# Fitting a nanobody to a charged and hydrophobic site on a DUF2087 protein

This site on a DUF2087 domain-containing protein posed a mixed chemical problem: arginines lay among alanines, leucines and prolines, on helices and nearby loops. A nanobody had to cover nonpolar surface without stranding charges away from water or a partner. All structures and outcomes here were computed, and none came from a binding experiment.

Target sequence: MSTFSRRETIPLAIDDLSGFARALRASLDAPPSHQQMLGLIARAAGYRNYQQLRAQAEPKPKADPKQVARALRHFDEHGRLLRFPGRTAMQALCLASIWARIPPRQVFNEREISARIDLHCAFRDAAQIRRSMVENRMLTRTCDGARYSRIEHRPSPEALALIAALQKL

Starting nanobody: QVQLVESGGGLVQAGGSLRLSCAASGSISSISVMGWYRQAPGKQRELVAAITSYGSTYYADSVKGRFTISRDNAKNTVYLQMNSLKPGDTAVYYCNLEQIRGDRLEEYWGQGTQVTVSS

A model of the two together, with the target as the first chain:
């Protein structure tokens, strides 16, 4: 009864990843090698491997605020996509907001994934968005088109900033 | 940190009506999606209806024109008005809430309420 959970989200900044990995290894019986531990940490943090983490973490590219502001113009005050932009880079950014709102690790048929897309758009063209998400490798689909799933990846800095801005509406 | 409490299920004759309610408590985002799934014996769980906080709706083809989903944002409560019920609507109905918290999608589920439609 008295198990009052605090909020589960506790941010942690790690200034020295190699030092963090060494500390983790020191606390384990028969730990993986240092290199293997770095790989494990990177994958837990959402990267493919340690090389990807290292390349993207230092120096961290910041989101371009002009691109985020341009993307936001395509959304209403409720976070719905008002129109699909014409430029490829802007399309990818707007699609990332829809991608973030699709349940991961779940299989959808075409009607279900289209319905998920339609919930977050102010226009009626889920087929266009669905096709674009497959082309942008945000959704996978089977050869017969019967099943769709979200492709897991780390969004760009601009996409993360856009998603965060939409949550504040 | 969201809990969902369903009510309103029961036994009804074909052609009758039921109204399901689901009250959400906890930290609920202004861009959350609430809805209803159902699962009949021997079948996969299916999405029946969904509604956003701003009123965009979805209905499965099998229930269009018969079921109406609505949402009271002040009470964080979603309703499913089920009219013209058929024996094929017999299932356990589950309330669902989806929202983004931080950078991940969170899903919450109710315990389920039984709806039985007799011939």
């Amino acid at each position: 009864m008295s198990t009052f959970s605090r909020r589960e989200t506790i941010p942690l900044a790690i200034d020295d990843l190699s030092g963090f990995a060494r500390a983790l290894r020191a606390s384990l019986d028969a730990p993986p090698s240092h290199q293997q531990m770095l790989g494990l940490i990177a994958r837990a943090a959402g990267y493919r491997n340690y090389q990807q983490l290292r390349a993207q973490a230092e120096p961290k590219p910041k989101a371009d605020p002009k691109q985020v502001a341009r993307a936001l113009r395509h959304f209403d005050e409720h976070g719905r996509l008002l129109r699909f932009p014409g430029r490829t880079a802007m399309q990818a950014l707007c699609l990332a907001s829809i991608w973030a709102r699709i349940p991961p690790r779940q299989v959808f048929n075409e009607r279900e994934i289209s319905a998920r897309i339609d919930l977050h758009c102010a226009f009626r063209d889920a087929a266009q968005i669905r096709r674009s998400m497959v082309e942008n490798r945000m959704l996978t689909r089977t050869c017969d088109g019967a099943r769709y799933s979200r492709i897991e990846h780390r969004p760009s800095p601009e996409a993360l900033a856009l998603i965060a801005a939409l949550q504040k509406l | 940190q969201v809990q969902l409490v369903e009510s309103g299920g029961g036994l009804v004759q074909a052609g009758g009506s039921l109204r399901l309610s689901c009250a959400a408590s906890g930290s609920i985002s202004s861009i959350s999606v609430m809805g209803w799934y159902r699962q009949a014996p021997g079948k996969q769980r299916e999405l029946v209806a969904a509604i956003t906080s701003y009123g965009s709706t979805y209905y499965a083809d099998s229930v269009k024109g018969r079921f109406t989903i609505s949402r009271d944002n002040a009470k964080n409560t979603v309703y499913l008005q089920m009219n013209s019920l058929k024996p094929g609507d017999t299932a356990v109905y589950y309330c669902n809430l989806e929202q983004i918290r931080g950078d991940r999608l969170e899903e919450y589920w109710g315990q389920g309420t039984q709806v039985t439609v007799s011939s």

Residues are numbered sequentially along each chain, without an antibody numbering scheme.

## The target's Arg116 helix and proline loop

The first mutant carried V33I in CDR1, and the predicted effect was negative. The binder's Val33 had only grazed target Leu119 and His120, and with isoleucine the model could not place the nanobody reliably. There may have been little room for an extra carbon.

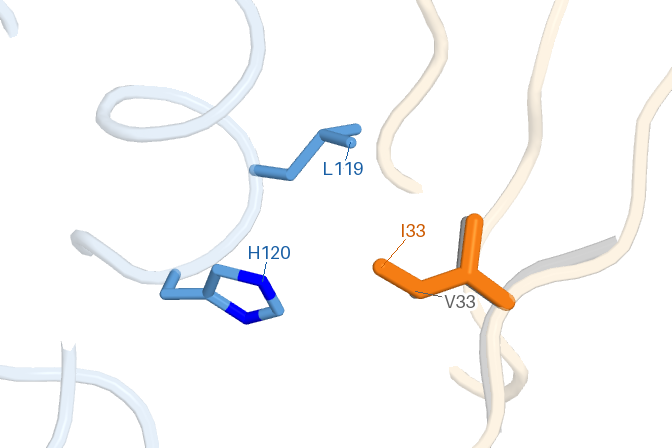
V33I beside target Leu119 and His120, with the old side chain gray, the new one orange and target residues blue, as in all close-ups. Only one of the repeated predictions is pictured each time, with dashes for its possible hydrogen bonds; some don't hold up in repeat predictions, and the text doesn't count them.

With S56A in CDR2 and E98H in CDR3, the modelled interface deteriorated. Binder Ser56 had lightly brushed target Arg80 and Leu119, while Glu98 had formed a salt bridge with target Arg116. The mutant had no dependable pose. Histidine cannot supply a negative charge, making the lost bridge a plausible cause, but the substitutions were not separated.

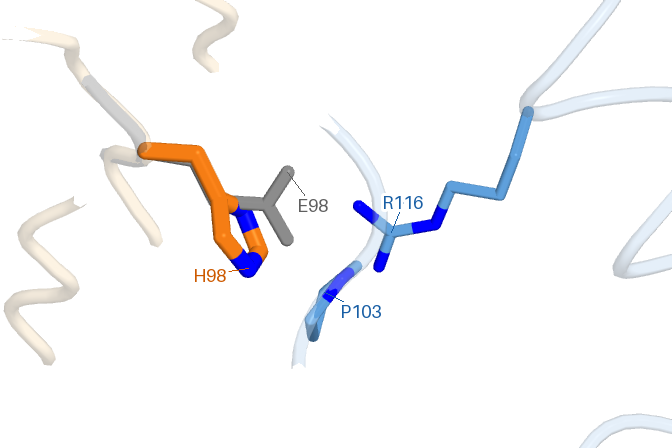
E98H overlaid on the earlier design's pose, with target Pro103 and Arg116.

L105T in CDR3 left the nanobody less likely to bind, by the model. Its Leu105 had rested against target Arg101, Pro103 and Pro104, whereas the threonine mutant's placement was uncertain. A short, polar side chain was probably a poor cover for proline rings.

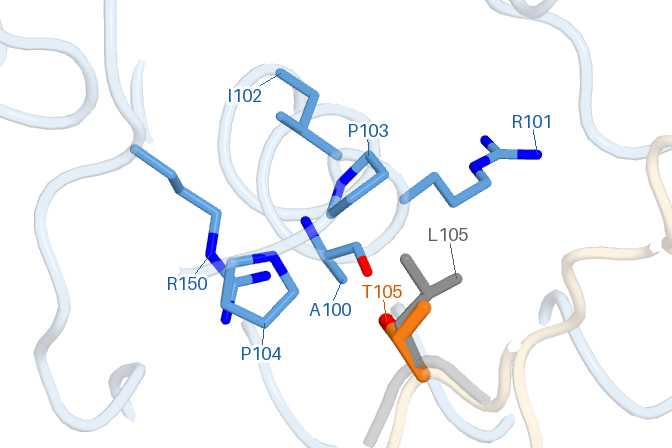
L105T overlaid on the earlier pose, with target Ala100, Arg101, Ile102, Pro103, Pro104 and Arg150.

Back in CDR1, V33P had a negative predicted effect. Valine's light contact with target Leu119 and His120 again gave way to an unresolved binding mode. Proline restricts the backbone and removes an amide hydrogen, so both results here suggested a position sensitive to shape. The starting nanobody remained the best design so far.

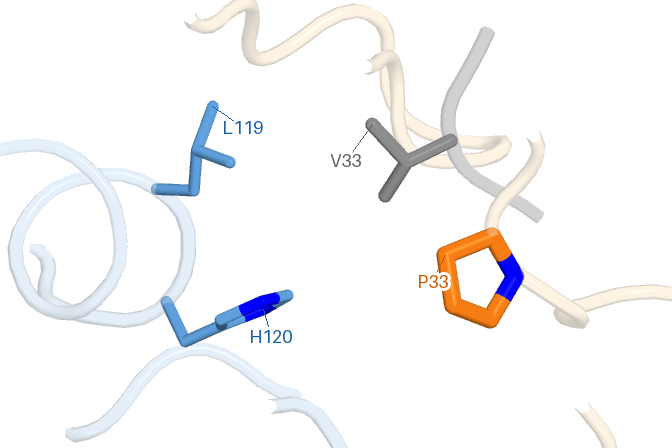
V33P beside target Leu119 and His120.

## The CDR3 contacts

With I100L, the modelled interface improved greatly. Binder residue 100 lay against target Ala100, Arg101 and Gln167 both before and after, while binder Ile31 gained contact with target Leu166. Leucine branches one carbon farther from the backbone than isoleucine, which may have let it settle better against the same partners. This became the best design so far.

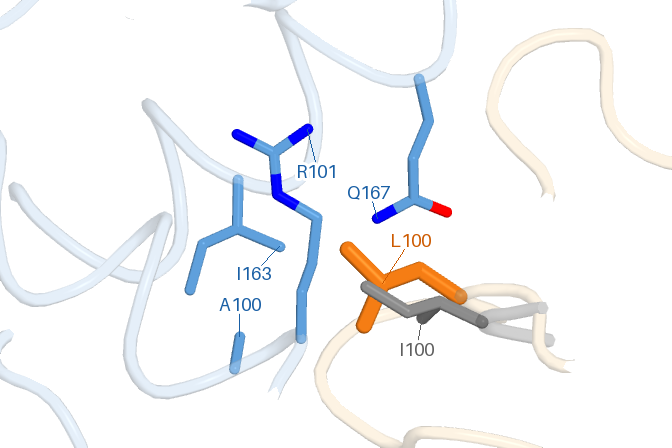
I100L among target Ala100, Arg101, Ile163 and Gln167.

For L100V, the predicted effect was negative. Valine still met target Ala100, Arg101 and Gln167, so the contacts alone did not explain the result. It is shorter than leucine and shares isoleucine's early branch, consistent with a preference for leucine's shape.

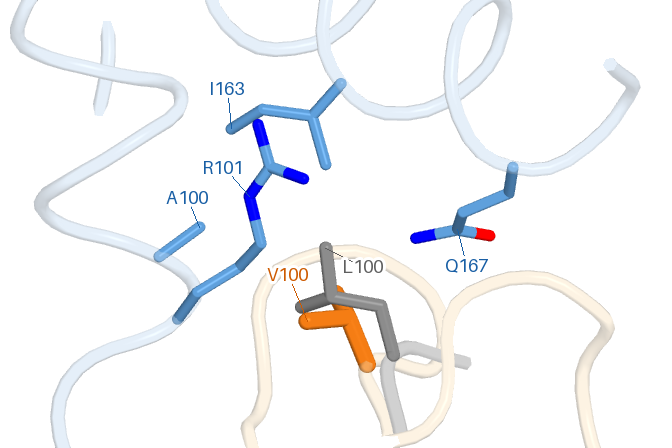
L100V among target Ala100, Arg101, Ile163 and Gln167.

E98W made the nanobody much less likely to bind, by the model. Its glutamate had paired with target Arg116, and no trustworthy pose emerged with tryptophan. Loss of the counter-charge was a likely reason, although the bulky ring could also have contributed.

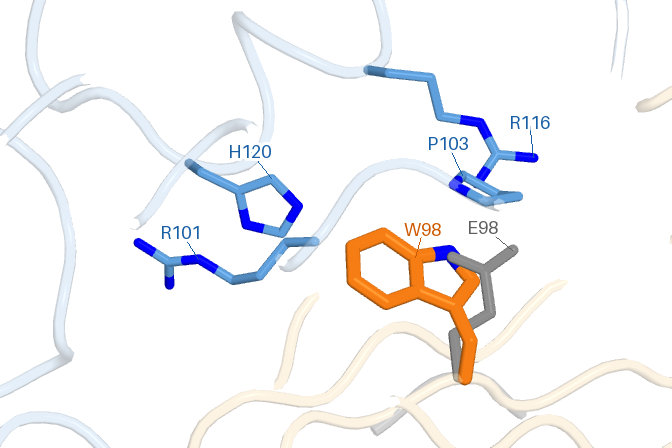
E98W overlaid on the earlier pose, with target Arg101, Pro103, Arg116 and His120.

The modelled interface deteriorated sharply with L105I. In the best design so far, Leu105 spanned target Arg101, Ile102, Pro103 and Pro104. Isoleucine reached only Ala100 and Arg101, giving up the proline loop, and a new hydrogen bond from binder Tyr54 to target His120 did not compensate. Like threonine, isoleucine branches next to the backbone, which may have kept it from reaching along the loop.

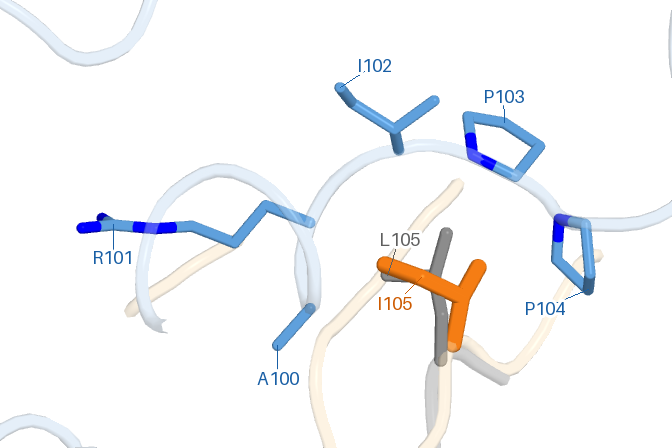
L105I beside target Ala100, Arg101, Ile102, Pro103 and Pro104.

Combining L100P and L105G had a strongly negative predicted effect. The binder's two leucines had covered the target from Ala100 to Pro104, along with Gln167, and without them the model found no convincing arrangement. Lost nonpolar surface or an altered CDR3 backbone could have been responsible, and neither substitution could be singled out.

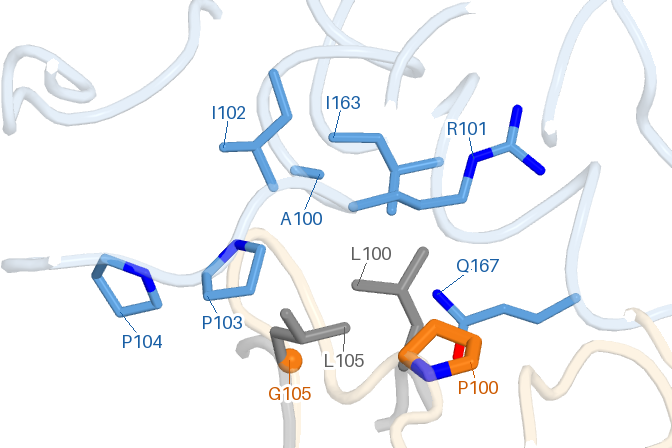
L100P and L105G overlaid on the earlier pose, with target Ala100 through Pro104, Ile163 and Gln167.

L105F made the nanobody more likely to bind, by the model. Phenylalanine kept leucine's contacts with target Arg101, Ile102, Pro103 and Pro104. Elsewhere, binder Tyr54 gained a hydrogen bond to target His120, and binder Ser56 settled against target Leu119. Aromatic rings pack well on prolines, so a broader face probably suited this loop. The best design so far now held Leu100 and Phe105.

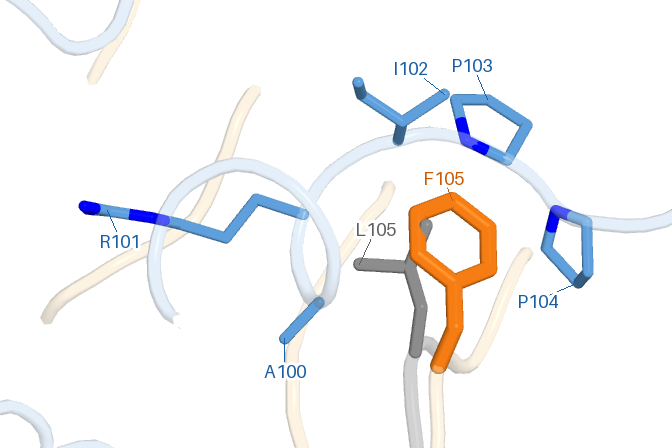
L105F beside target Ala100, Arg101, Ile102, Pro103 and Pro104.

## CDR2 and the surrounding contacts

The next mutant paired Y58I in CDR2 with D103S in CDR3, and the predicted effect was positive. Binder Tyr58 had leaned on target Ala115, whereas isoleucine also reached Arg116 and Leu119. Binder Asp103 had lain against target Leu160, while serine only skimmed Leu160 and Ile163. The binder's Val33 now packed against target Leu119, though its Tyr54 lost the bond to His120.

Wider coverage of the helix or removal of a charge from nonpolar surroundings could have helped, but their contributions were not isolated. Both substitutions joined the best design so far.

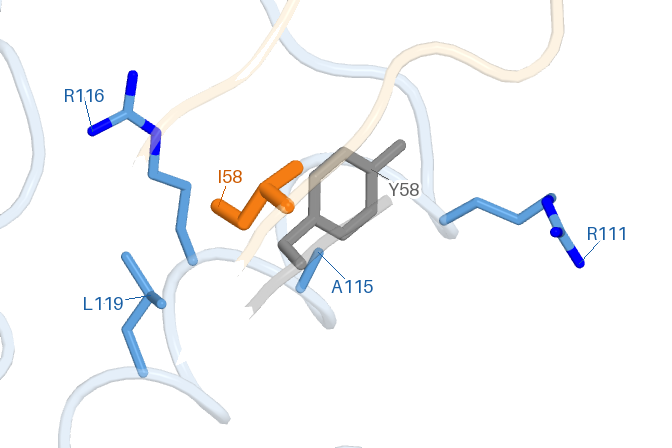
Y58I beside target Arg111, Ala115, Arg116 and Leu119.

I31D in CDR1 left the modelled interface about as good as before. Isoleucine had packed against target Gln167, which aspartate hardly reached. Binder Asp61 gained packing with target Arg111, while binder Val33 lost its packing with Leu119. The contact at position 31 therefore seemed to matter little, and Ile31 was retained.

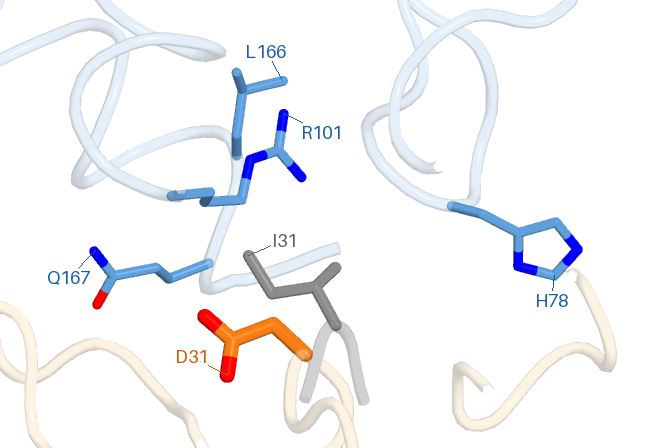
I31D near target His78, Arg101, Leu166 and Gln167.

The predicted effect of I58L was neutral. Leucine covered the same target Ala115, Arg116 and Leu119 as isoleucine, although binder Val33 again eased away from Leu119. This patch apparently accepted either branching pattern, and Ile58 stayed.

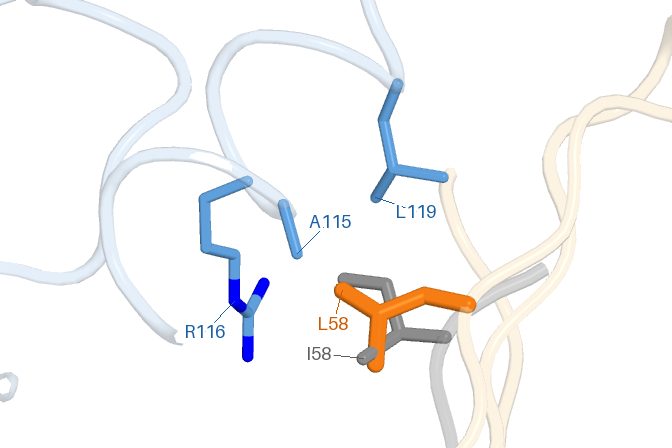
I58L beside target Ala115, Arg116 and Leu119.

With S103A, the nanobody was about equally likely to bind, by the model. Serine had glancing contacts with target Leu160 and Ile163, and alanine added similarly faint ones with Ala100 and Pro155. The hydroxyl seemed to contribute little, and the substitution was not carried forward.

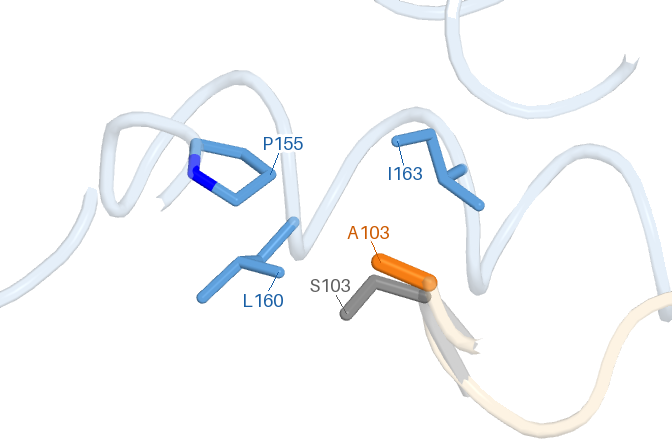
S103A near target Pro155, Leu160 and Ile163.

I31V together with E98V caused the modelled interface to deteriorate severely. Binder Ile31 had touched target Gln167 and Glu98 had bridged to target Arg116, but the mutant could not be positioned with confidence. Since position 31 had tolerated aspartate, the missing glutamate was the likelier cause, though this remained an inference.

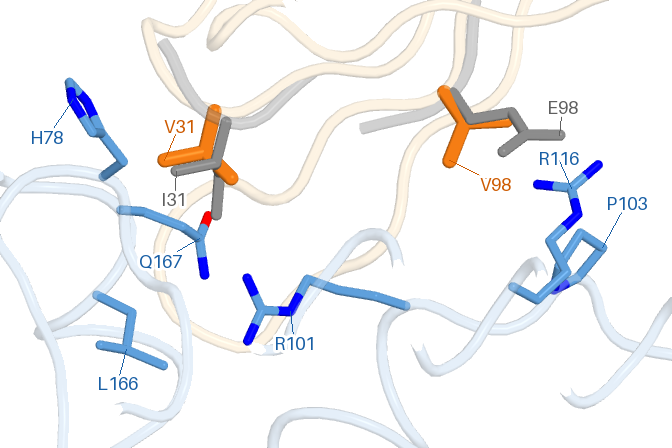
I31V and E98V overlaid on the earlier pose, with target His78, Arg101, Pro103, Arg116, Leu166 and Gln167.

For E98A with S103E, the predicted effect was strongly negative. Binder Ala98 made no stable contact in place of the bridge to target Arg116, and binder Ile58 lost that arginine too. Where Ser103 had only brushed the target, Glu103 packed on Leu160 and formed a salt bridge with Arg154. The new ion pair apparently could not replace the old one, although Glu103 may have carried its own cost.

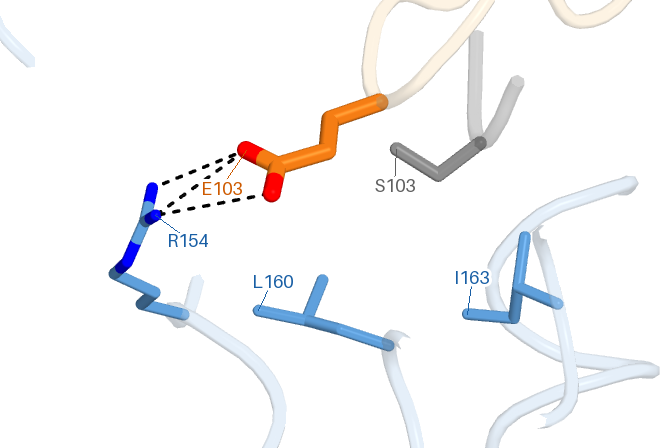
S103E near target Arg154, Leu160 and Ile163.

## The whole interface

The best design overall carried Y58I, I100L, D103S and L105F. By the model, it was far more likely to bind than the starting nanobody, and its interface was confidently predicted.

Final nanobody: QVQLVESGGGLVQAGGSLRLSCAASGSISSISVMGWYRQAPGKQRELVAAITSYGSTIYADSVKGRFTISRDNAKNTVYLQMNSLKPGDTAVYYCNLEQLRGSRFEEYWGQGTQVTVSS

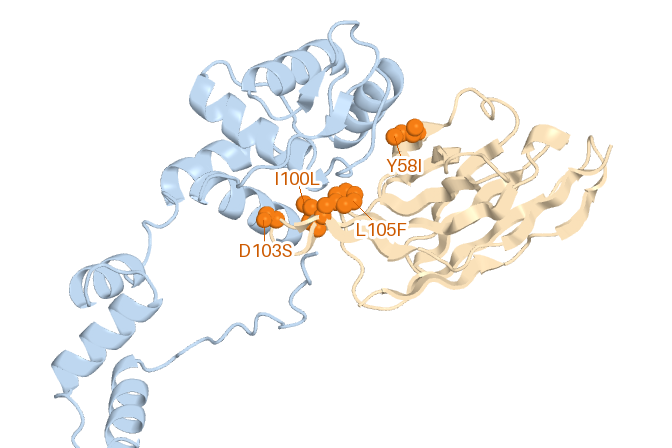
The final complex, with the target pale blue, the binder pale orange and side chains that differ from the start as orange spheres.

## What this target wants from a binder

The predictions favored an acid at binder position 98, facing target Arg116. Every mutant lacking Glu98 fared worse, though only one changed it alone. They also favored two shaped hydrophobic side chains in CDR3: leucine at 100 against target Ala100, Arg101 and Gln167, and phenylalanine at 105 across the proline loop. Isoleucine or leucine at binder position 58 suited the target's Ala115–Leu119 patch, and valine was preferred at 33.

Several untested binder residues supported the final model. Tyr37 hydrogen-bonded to target Arg116, Thr52 packed on Leu119, and Tyr54 lay against His78 and Arg80 while bonding to the Leu119 backbone. Gly102 made a backbone hydrogen bond to target Gln167. Asp61 paired with target Arg111, although binder Lys64 placed a like charge nearby.

The binder had some freedom at position 31, and either serine or alanine served at 103. The predictions argued against removing the acid at 98, putting isoleucine or proline at 33, or using side chains that branch next to the backbone at 100 and 105.